The target is an HTH iclR-type domain-containing protein from Stenotrophomonas.

Target sequence: MADAGIADGTATRILQLLQEGPGLAGELAAELQLPSNRVSSYLHQLAKTGRVQRAPFHGPDERPSVLWSLQVVVPHE

Starting antibody Fv, with heavy (HC) and light (LC) chains each numbered sequentially: VH: QVQLVQSGAEVKKPGSSVKVSCKASGYTSGLYRIHWVRQAPGQGLEWIGWIGPGYGLTEYNEKFKGKATITADESTNTAYMELSSLRSEDTAVYYCARSQSGRPLAYWGQGTLVTVSS VL: DIQMTQSPSTLSASVGDRVTITCRSSQSLLFEGLDNYLEWYQQKPGKAPKLLIYKASNLESGVPARFSGSGSGTEFTLTISSLQPDDFATYYCFQSQLGIGTFGQGTKVEVK

Predicted starting complex, target first:
């Protein structure tokens, strides 16, 4: 196991979905057929271990939300 | 069984705009993206961008930023792509494609020919 | 941006030939040491593209077994073990790592 937060396969499925591009927790939860709060829990744990990152996102109704993506390692220098 | 049906062919003058639609039917739940892809006559495929379900999240090929605008109407399961300031070089067949589980372009629309002629 | 380069651009072949098409990416498409996120598509004139292979080596349902994909990292191969008349077409590789898509320039397989 490359990351301590990936114990039960759900975290790996989340990472695979994010490999295809960024997403919102609700979108990920719908795809995985899991409750949004559980998927949010996984996302926060993945962020703590440096696997994903978050950014502010404003949808069509201008309410703030969180956009999740794979952690980008900028290799520069 | 996912099906994507696109709007019909368009003939446009330079400087005008066009909006192509892509209506999805069949399997519609879960995470998916609607991609737009173009193919100029005798040329290869070019990826334009995509839109995610429900929230309007978009991503674009840098080449098409400012040219293409991708939108969606979740209530009708229809995605749209608008091309602005049309030039003869924009003459192409435009495809929509829908992702599914590890397959970004799993299902394809039939294509829409946009012809830009002076 | 990830660049995708196919070779050859055009290939002349006869029915029964083994056909090999190569796709190279400017960056690794191998995710977490597990799957390579690379697809192969077939397109016939006047038709939309059709998915053949996903994750570099998985055959899409309904695609004939004579098609196979291989490779890892930055170099990938589509193979047609015994070319059939229905296989004269143009083939594209595609990747969409981190949501940014890129096609290869295409390989036209035509009658010798």
């Amino acid at each position: 196991m490359a990351d301590a937060g990936i114990a039960d396969g759900t975290a790996t499925r989340i990472l695979q979905l994010l490999q295809e591009g960024p997403g919102l927790a609700g979108e990920l939860a719908a795809e995985l057929q899991l409750p949004s709060n559980r998927v949010s829990s996984y996302l926060h744990q993945l962020a703590k271990t440096g696997r994903v990152q978050r950014a502010p996102f404003h949808g069509p109704d201008e309410r703030p939300s969180v956009l999740w993506s794979l952690q980008v390692v900028v290799p520069h220098e | 069984q996912v099906q994507l049906v696109q709007s019909g062919a368009e003939v446009k003058k330079p400087g005008s705009s066009v909006k192509v639609s892509c209506k999805a039917s069949g399997y519609t739940s879960g995470l998916y993206r609607i991609h737009w892809v173009r193919q100029a006559p005798g040329q290869g495929l070019e990826w334009i961008g995509w839109i995610g379900p429900g929230y309007g999240l978009t991503e674009y090929n840098e080449k098409f930023k400012g040219k293409a605008t991708i939108t969606a109407d979740e209530s009708t399961n229809t995605a749209y792509m608008e091309l602005s300031s049309l030039r003869s070089e924009d003459t192409a067949v435009y495809y929509c494609a829908r992702s599914q589980s590890g397959r970004p372009l799993a299902y394809w629309g039939q294509g829409t020919l946009v012809t830009v002629s002076s | 941006d990830i660049q995708m380069t196919q070779s050859p651009s055009t290939l002349s072949a006869s029915v029964g030939d083994r056909v090999t098409i190569t796709c190279r990416s400017s960056q690794s498409l191998l995710f977490e040491g597990l799957d390579n996120y690379l697809e192969w598509y077939q397109q016939k004139p006047g038709k939309a593209p059709k998915l053949l292979i996903y994750k570099a080596s998985n055959l899409e349902s309904g695609v004939p077994a004579r098609f196979s994909g291989s490779g890892s990292g930055t170099e990938f191969t589509l193979t047609i073990s015994s070319l059939q008349p229905d296989d004269f077409a143009t083939y594209y590789c595609f990747q969409s790592q981190l949501g940014i898509g890129t096609f290869g320039q295409g390989t036209k397989v035509e009658v010798k």

All structures and outcomes here are model predictions, and none has been checked by experiment.

## Mutant 1

Problem: The starting design is the first reference. How does LC Tyr37Phe compare with it?

Solution: It scores below the reference. Without its hydroxyl, this CDR-L1 ring still lies against target Gln19 and adds Gln16, while HC Leu31 loses touch with target Leu17. These small shifts do not clearly explain the drop.

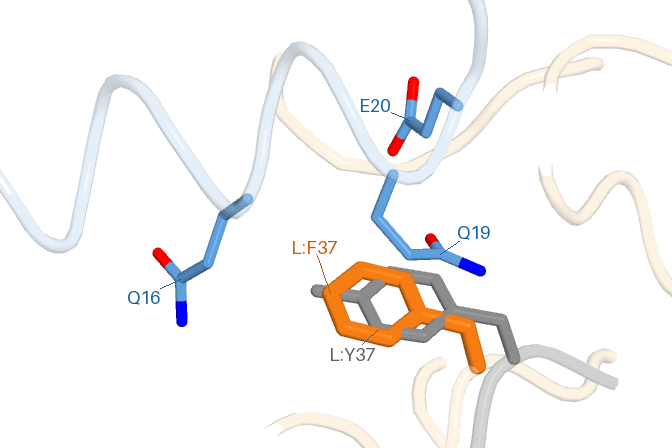
LC Tyr37Phe beside target Gln16, Gln19 and Glu20, with the old side chain gray, the new one orange and target residues blue. Throughout, dashed lines are the polar contacts of just the one model drawn; the description keeps to bonds found in a majority of the models.

## Mutant 2

Problem: What happens when HC Leu31Lys accompanies LC Tyr37Phe?

Solution: The pair is predicted to diminish binding. In the reference, HC Leu31 of CDR-H1 rests against target Leu17, Glu27 and Glu31, but the mutant cannot be placed reliably. Lysine might seem suited to those glutamates, yet it does not rescue the LC mutation.

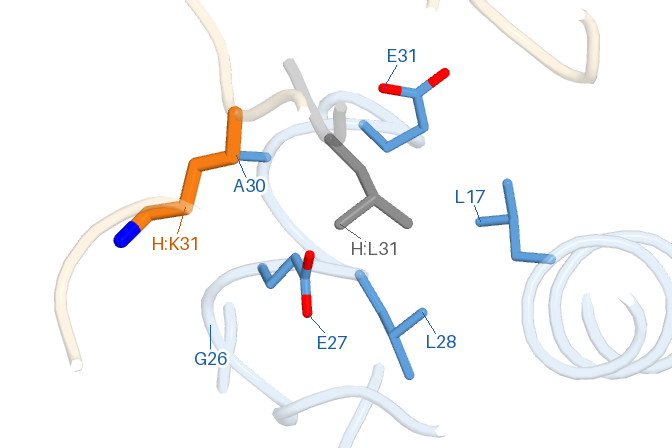
HC Leu31Lys near target Leu17, Glu27 and Glu31.

## Mutant 3

Problem: How do HC Gly30Ala and HC Arg33His fare together?

Solution: They are predicted to be severely damaging, and no dependable pose emerges. In the reference, HC Gly30 only grazes target Ala30 and Glu31, whereas HC Arg33 hydrogen-bonds to the backbone of target Gly21 and Pro22. Histidine may be too short to make those bonds, though the alanine could also contribute.

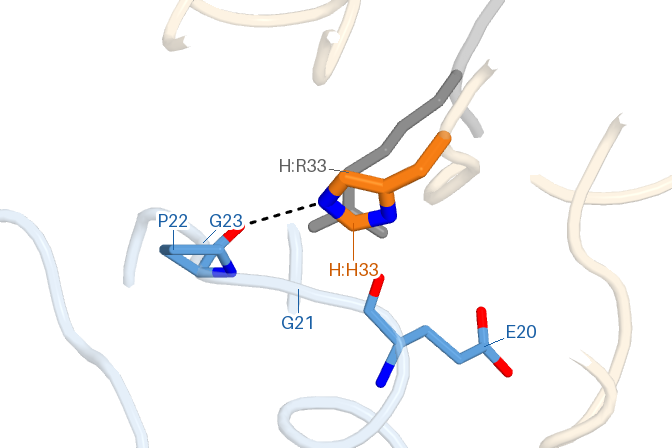
HC Arg33His beside target Glu20, Gly21 and Pro22.

## Mutant 4

Problem: HC Leu57Ile moves a side-chain branch in CDR-H2. What follows?

Solution: The mutation is expected to enhance affinity, and this mutant becomes the reference. Both side chains touch target Phe57 and Leu67, but isoleucine trades target Pro22 for Gly23 and Leu24. Size and hydrophobicity hardly change, so the gain probably reflects a closer fit to this nonpolar patch.

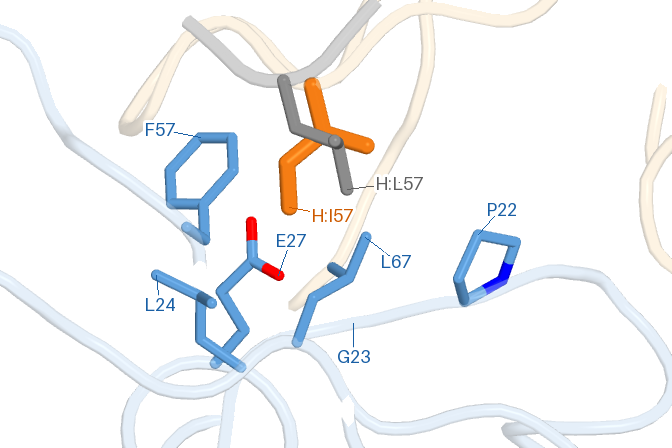
HC Leu57Ile among target Pro22, Gly23, Leu24, Phe57 and Leu67.

## Mutant 5

Problem: What is the effect of HC Arg33Glu?

Solution: The mutant scores far below the reference, and its placement is uncertain. The reference's arginine donates hydrogen bonds to the backbone of target Glu20, Gly21 and Pro22. Glutamate cannot donate to those carbonyls and brings negative charge toward an acidic surface, which likely explains the loss.

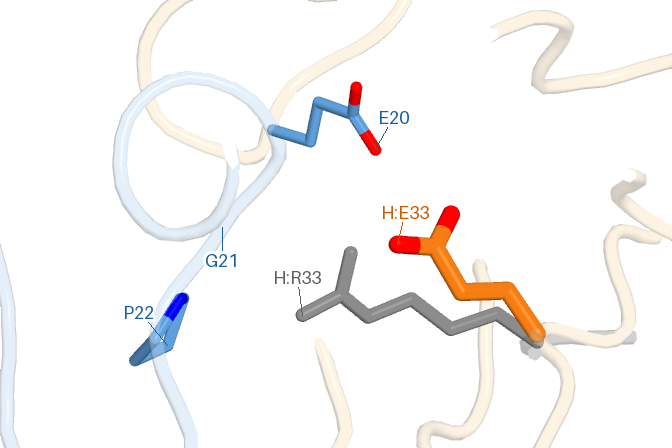
HC Arg33Glu, overlaid on the earlier design's pose, with target Glu20, Gly21 and Pro22.

## Mutant 6

Problem: Where does HC Tyr55Leu with LC Tyr37Phe stand?

Solution: This combination is expected to reduce affinity sharply. HC Tyr55 lies against target Leu24, Glu27 and Phe57 in the reference, and the mutant yields no trustworthy complex. Leucine may cover that surface less well than a broad ring, but the LC mutation was already unfavorable alone.

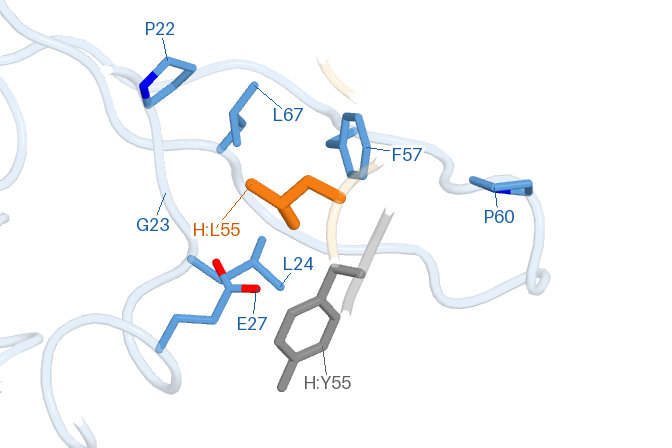
HC Tyr55Leu near target Leu24, Glu27 and Phe57.

## Mutant 7

Problem: What do HC Arg33Tyr and HC Ile57Ser do together?

Solution: They are predicted to diminish binding greatly, leaving no reliable pose. Tyrosine is unlikely to reproduce arginine's bonds to the target backbone, and a small, polar serine offers little to target Leu24, Phe57 and Leu67. Either loss could be responsible.

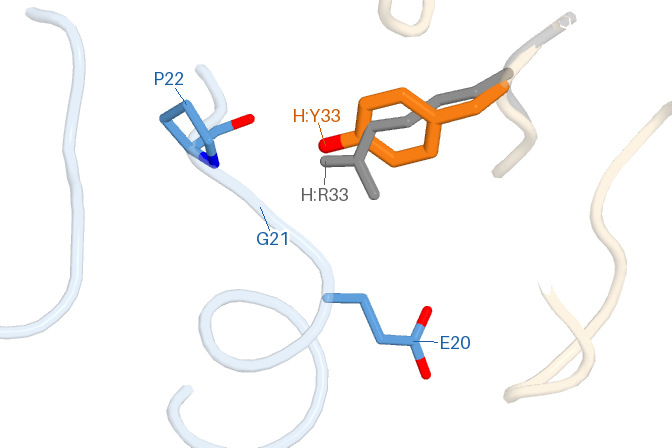
HC Arg33Tyr, overlaid on the earlier design's pose, with target Glu20, Gly21 and Pro22.

## Mutant 8

Problem: HC Leu31Ile and LC Leu98Phe keep both positions hydrophobic. How does the mutant rank?

Solution: It scores below the reference. HC Ile31 retains target Glu27 and Glu31 and adds Leu28. LC Phe98, in CDR-L3, keeps both the backbone bond to target Gln19 and the contact with target Leu70. HC Arg33 does lose its bond to target Gly21, but otherwise the contacts offer little explanation.

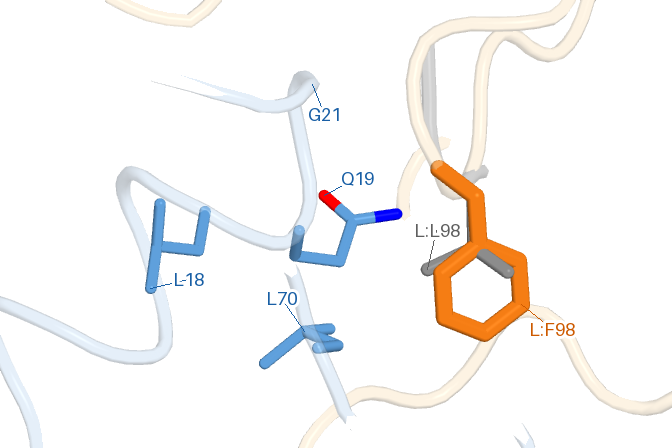
LC Leu98Phe beside target Gln19 and Leu70.

## Mutant 9

Problem: What comes of the adjacent mutations HC Gly54Ile and HC Tyr55Leu?

Solution: The pair is predicted to be highly damaging, and the complex cannot be modelled with confidence. HC Gly54 has no lasting target contact, but a branched residue there may distort CDR-H2. The ring that meets target Leu24, Glu27 and Phe57 is also gone, and the two effects cannot be separated.

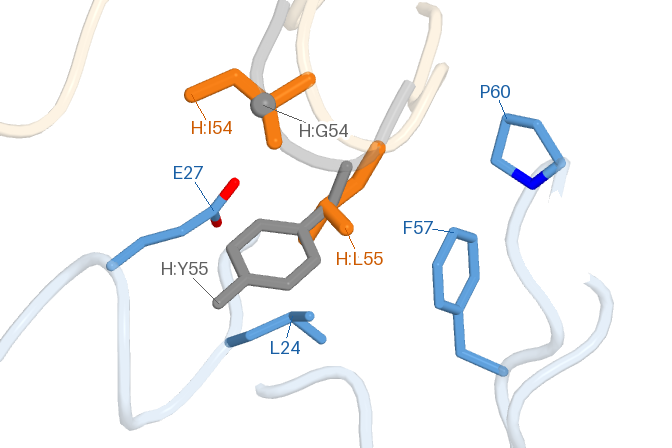
HC Gly54Ile and HC Tyr55Leu near target Leu24, Glu27, Phe57 and Pro60.

## Mutant 10

Problem: How do HC Gly52Ser and LC Tyr37Pro affect the design?

Solution: Together they are predicted to boost binding, and both enter the reference. HC Ser52 forms a hydrogen bond to target Glu27, where glycine had no stable contact. LC Pro37 still touches target Gln19, but CDR-L1 appears to rearrange. LC Leu34 takes over target Leu15 and Gln16 from LC Phe31, and the backbone of LC Glu32 bonds to target Arg51. The gain may come from the new hydroxyl, the reshaped loop or both.

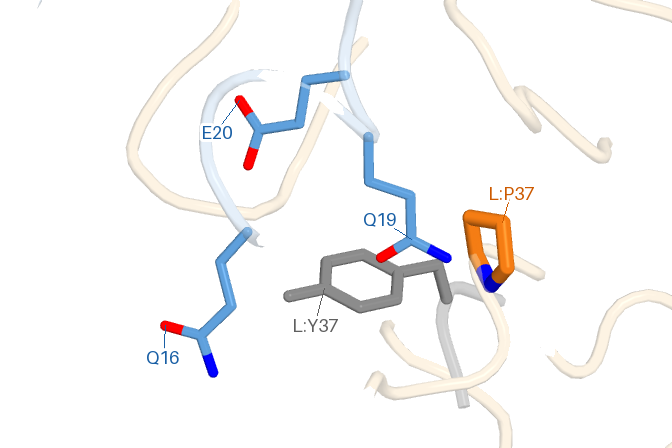
LC Tyr37Pro beside target Gln16, Gln19 and Glu20.

## Mutant 11

Problem: LC Leu34Lys and LC Gly99Arg each add positive charge. What is the result?

Solution: The mutant scores well below the reference, with no convincing pose. Lysine puts a charge where LC Leu34 lay against target Leu15, Gln16 and Gln19. LC Gly99 comes close enough to bond backbone to backbone with target Gln19, so there may be no room for arginine.

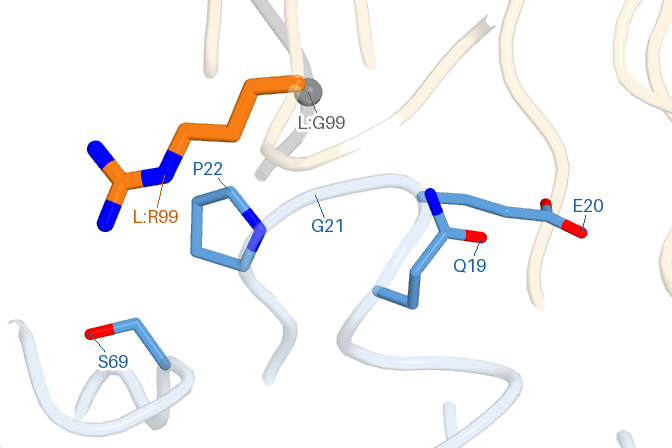
LC Gly99Arg near target Gln19, Glu20, Gly21 and Pro22.

## Mutant 12

Problem: How does HC Tyr55Arg with LC Leu34Ser compare?

Solution: The pair is predicted to be tolerated, scoring about level with the reference, which is retained. HC Arg55 keeps target Leu24, gives up Glu27, forms a salt bridge with Asp61, and bonds to Ser65 and the Arg63 backbone. LC Ser34 lets go of the target, while LC Phe31 returns to target Leu15, Gln16 and Gln19. CDR-L1 also loses backbone bonds to target Arg51 and Gln19. Gains and losses plausibly cancel.

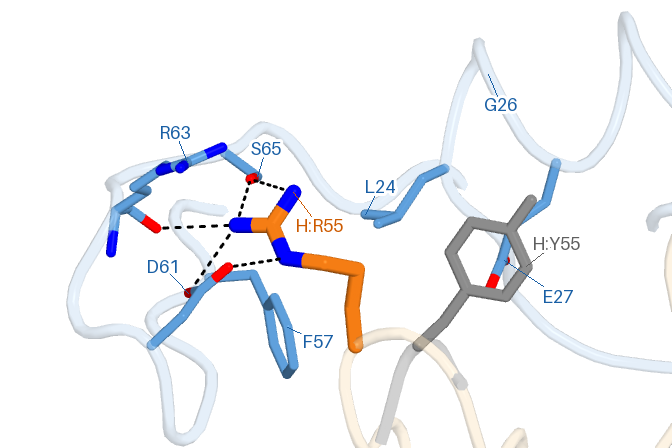
HC Tyr55Arg among target Leu24, Glu27, Asp61, Arg63 and Ser65.

## Mutant 13

Problem: What happens with HC Tyr55Ile and LC Gly99Ala?

Solution: These mutations are expected to reduce affinity. HC Ile55 keeps target Leu24 and Glu27 and adds Phe57, but HC Ser52 loses its bond to target Glu27, and HC Leu31 packs less extensively. LC Ala99 lacks glycine's backbone bond to target Gln19 and only brushes the surface. Even a methyl may crowd this spot, although neither mutation is tested alone.

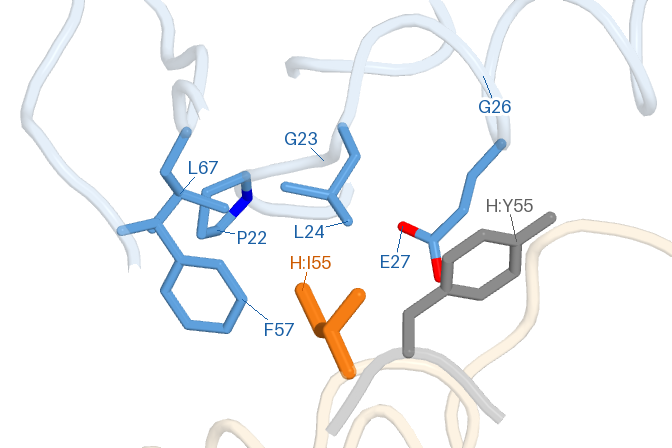
HC Tyr55Ile near target Leu24, Glu27 and Phe57.

## Mutant 14

Problem: Where do HC Tyr55Asp and LC Glu32Leu leave the design?

Solution: It scores far below the reference. HC Asp55 still touches target Leu24 and Glu27, but its carboxylate now sits near that glutamate and is probably repelled. LC Leu32 leans on target Arg51 without the former backbone bond, and the loss of an acid near this arginine may add to the cost.

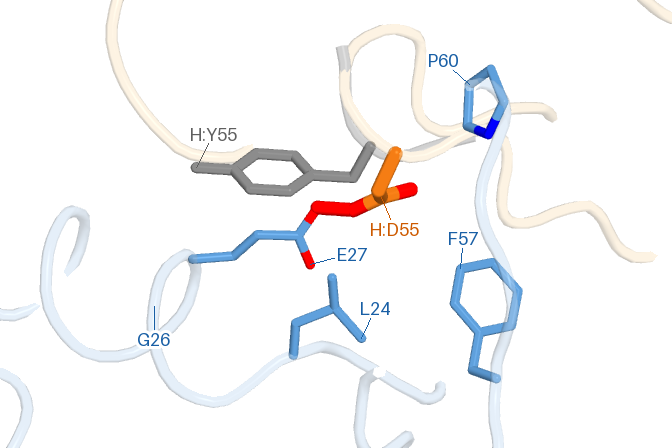
HC Tyr55Asp beside target Leu24, Gly26 and Glu27.

## Mutant 15

Problem: What is the effect of the reversion HC Ile57Leu combined with LC Leu98Asn?

Solution: Predicted binding is essentially unchanged, and the reference stays. HC Leu57 holds target Phe57 and Leu67 but releases Gly23 and Leu24. LC Asn98 keeps the backbone bond to target Gln19 but leaves Leu70. New contacts, from HC Tyr55 to target Gly26 and from LC Phe31 to target Arg51, may compensate.

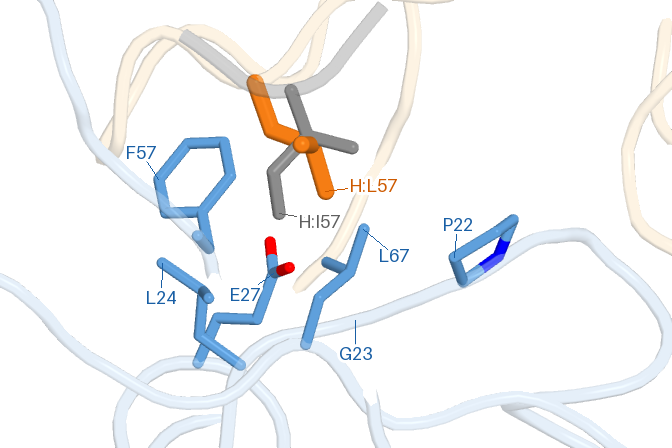
HC Ile57Leu among target Gly23, Leu24, Phe57 and Leu67.

## Mutant 16

Problem: How do HC Tyr32Lys and LC Leu98Gln fare?

Solution: The pair is predicted to be advantageous and joins the reference. LC Gln98 gives up the backbone bond to target Gln19, instead bonding to the backbone of target Leu70 and touching Val72. Its long, polar side chain seems suited to this exposed stretch of backbone.

Neither residue at HC position 32 steadily contacts the target. Next door, however, HC Arg33 exchanges target Gly21 for a salt bridge with Glu27, and the backbone bond to target Glu31 passes from HC Leu31 to HC Gly30. Either mutation could therefore supply the gain.

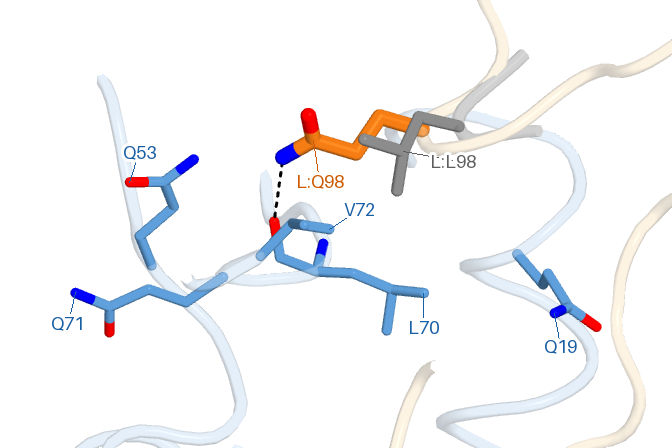
LC Leu98Gln near target Gln19, Leu70 and Val72.

## Mutant 17

Problem: What does HC Tyr55Arg do alone in this reference?

Solution: Here it is predicted to diminish binding. Arginine again reaches target Asp61, Arg63 and Ser65 and leaves Glu27. HC Arg33 returns to target Gly21 at the expense of its salt bridge with Glu27, and HC Glu59 loses target Pro22. Those losses may outweigh the new bonds. The level result of mutant 12 came with a second mutation and a different reference.

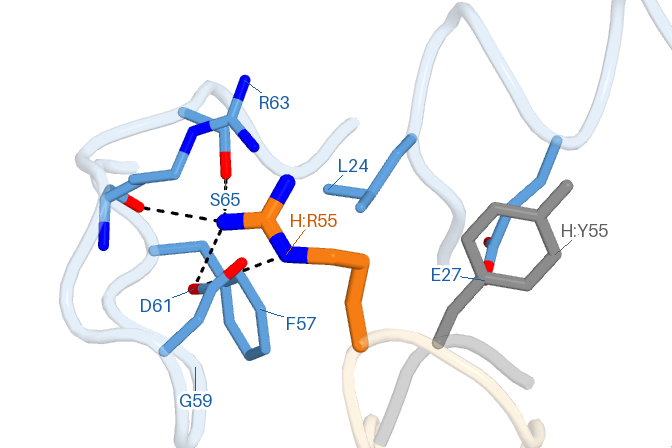
HC Tyr55Arg with target Leu24, Phe57, Asp61, Arg63 and Ser65.

## Mutant 18

Problem: What follows from LC Ser28Trp and LC Gln98Trp?

Solution: The mutant scores below the reference. LC position 28 makes no persistent target contact before or after. LC Trp98 covers target Leu70 and Val72 but lacks glutamine's bond to the Leu70 backbone, and LC Phe31 leaves target Arg51. A new bond from LC Gln97 to target Gln19 apparently does not make up the difference.

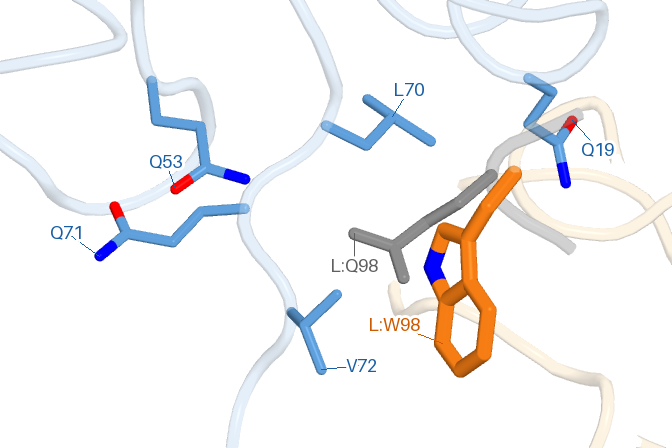
LC Gln98Trp near target Gln19, Leu70 and Val72.

## What the target wants

The best design is mutant 16, which scores far above the start. It carries HC Tyr32Lys, HC Gly52Ser, HC Leu57Ile, LC Tyr37Pro and LC Leu98Gln, and its interface is predicted with confidence.

Final sequence: VH: QVQLVQSGAEVKKPGSSVKVSCKASGYTSGLKRIHWVRQAPGQGLEWIGWISPGYGITEYNEKFKGKATITADESTNTAYMELSSLRSEDTAVYYCARSQSGRPLAYWGQGTLVTVSS VL: DIQMTQSPSTLSASVGDRVTITCRSSQSLLFEGLDNPLEWYQQKPGKAPKLLIYKASNLESGVPARFSGSGSGTEFTLTISSLQPDDFATYYCFQSQQGIGTFGQGTKVEVK

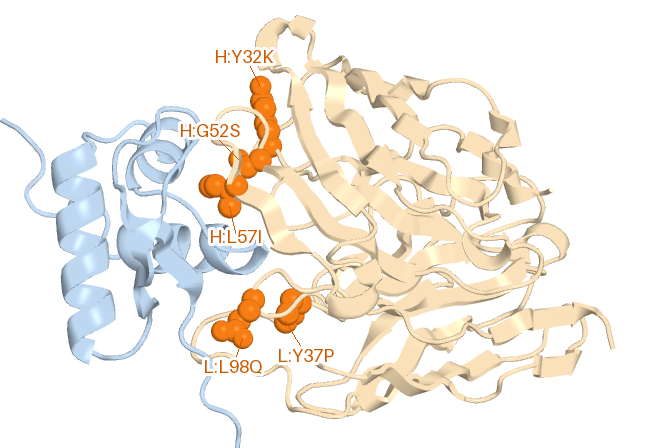
The whole final complex, with the target pale blue, the binder pale orange and side chains that differ from the start as orange spheres.

In the heavy chain, the predictions favor hydrogen-bond donors facing the target's Glu20 to Glu27 stretch. HC Arg33 engages both backbone and Glu27, and HC Ser52 also bonds to that glutamate. Around them, the favored side chains are nonpolar or aromatic: HC Leu31 on target Leu17 and Leu28, HC Trp50 (never varied) on target Pro22, HC Tyr55 on target Leu24 and Glu27, and HC Ile57 on target Leu24, Phe57 and Leu67.

In the light chain, they favor hydrophobic LC Phe31 and LC Leu34 around target Leu15, LC Pro37 against target Gln19, a glutamine at LC 98 that reaches the backbone of target Leu70, and glycine at LC 99. Of the retained mutations, only HC Leu57Ile shows its benefit alone.

The predictions argue against replacing HC Arg33 or putting phenylalanine at LC 37. With less certainty, because the mutations come in pairs, they also disfavor acidic or aliphatic residues at HC 55, serine at HC 57, aromatic rings at LC 98 and added bulk at LC 99.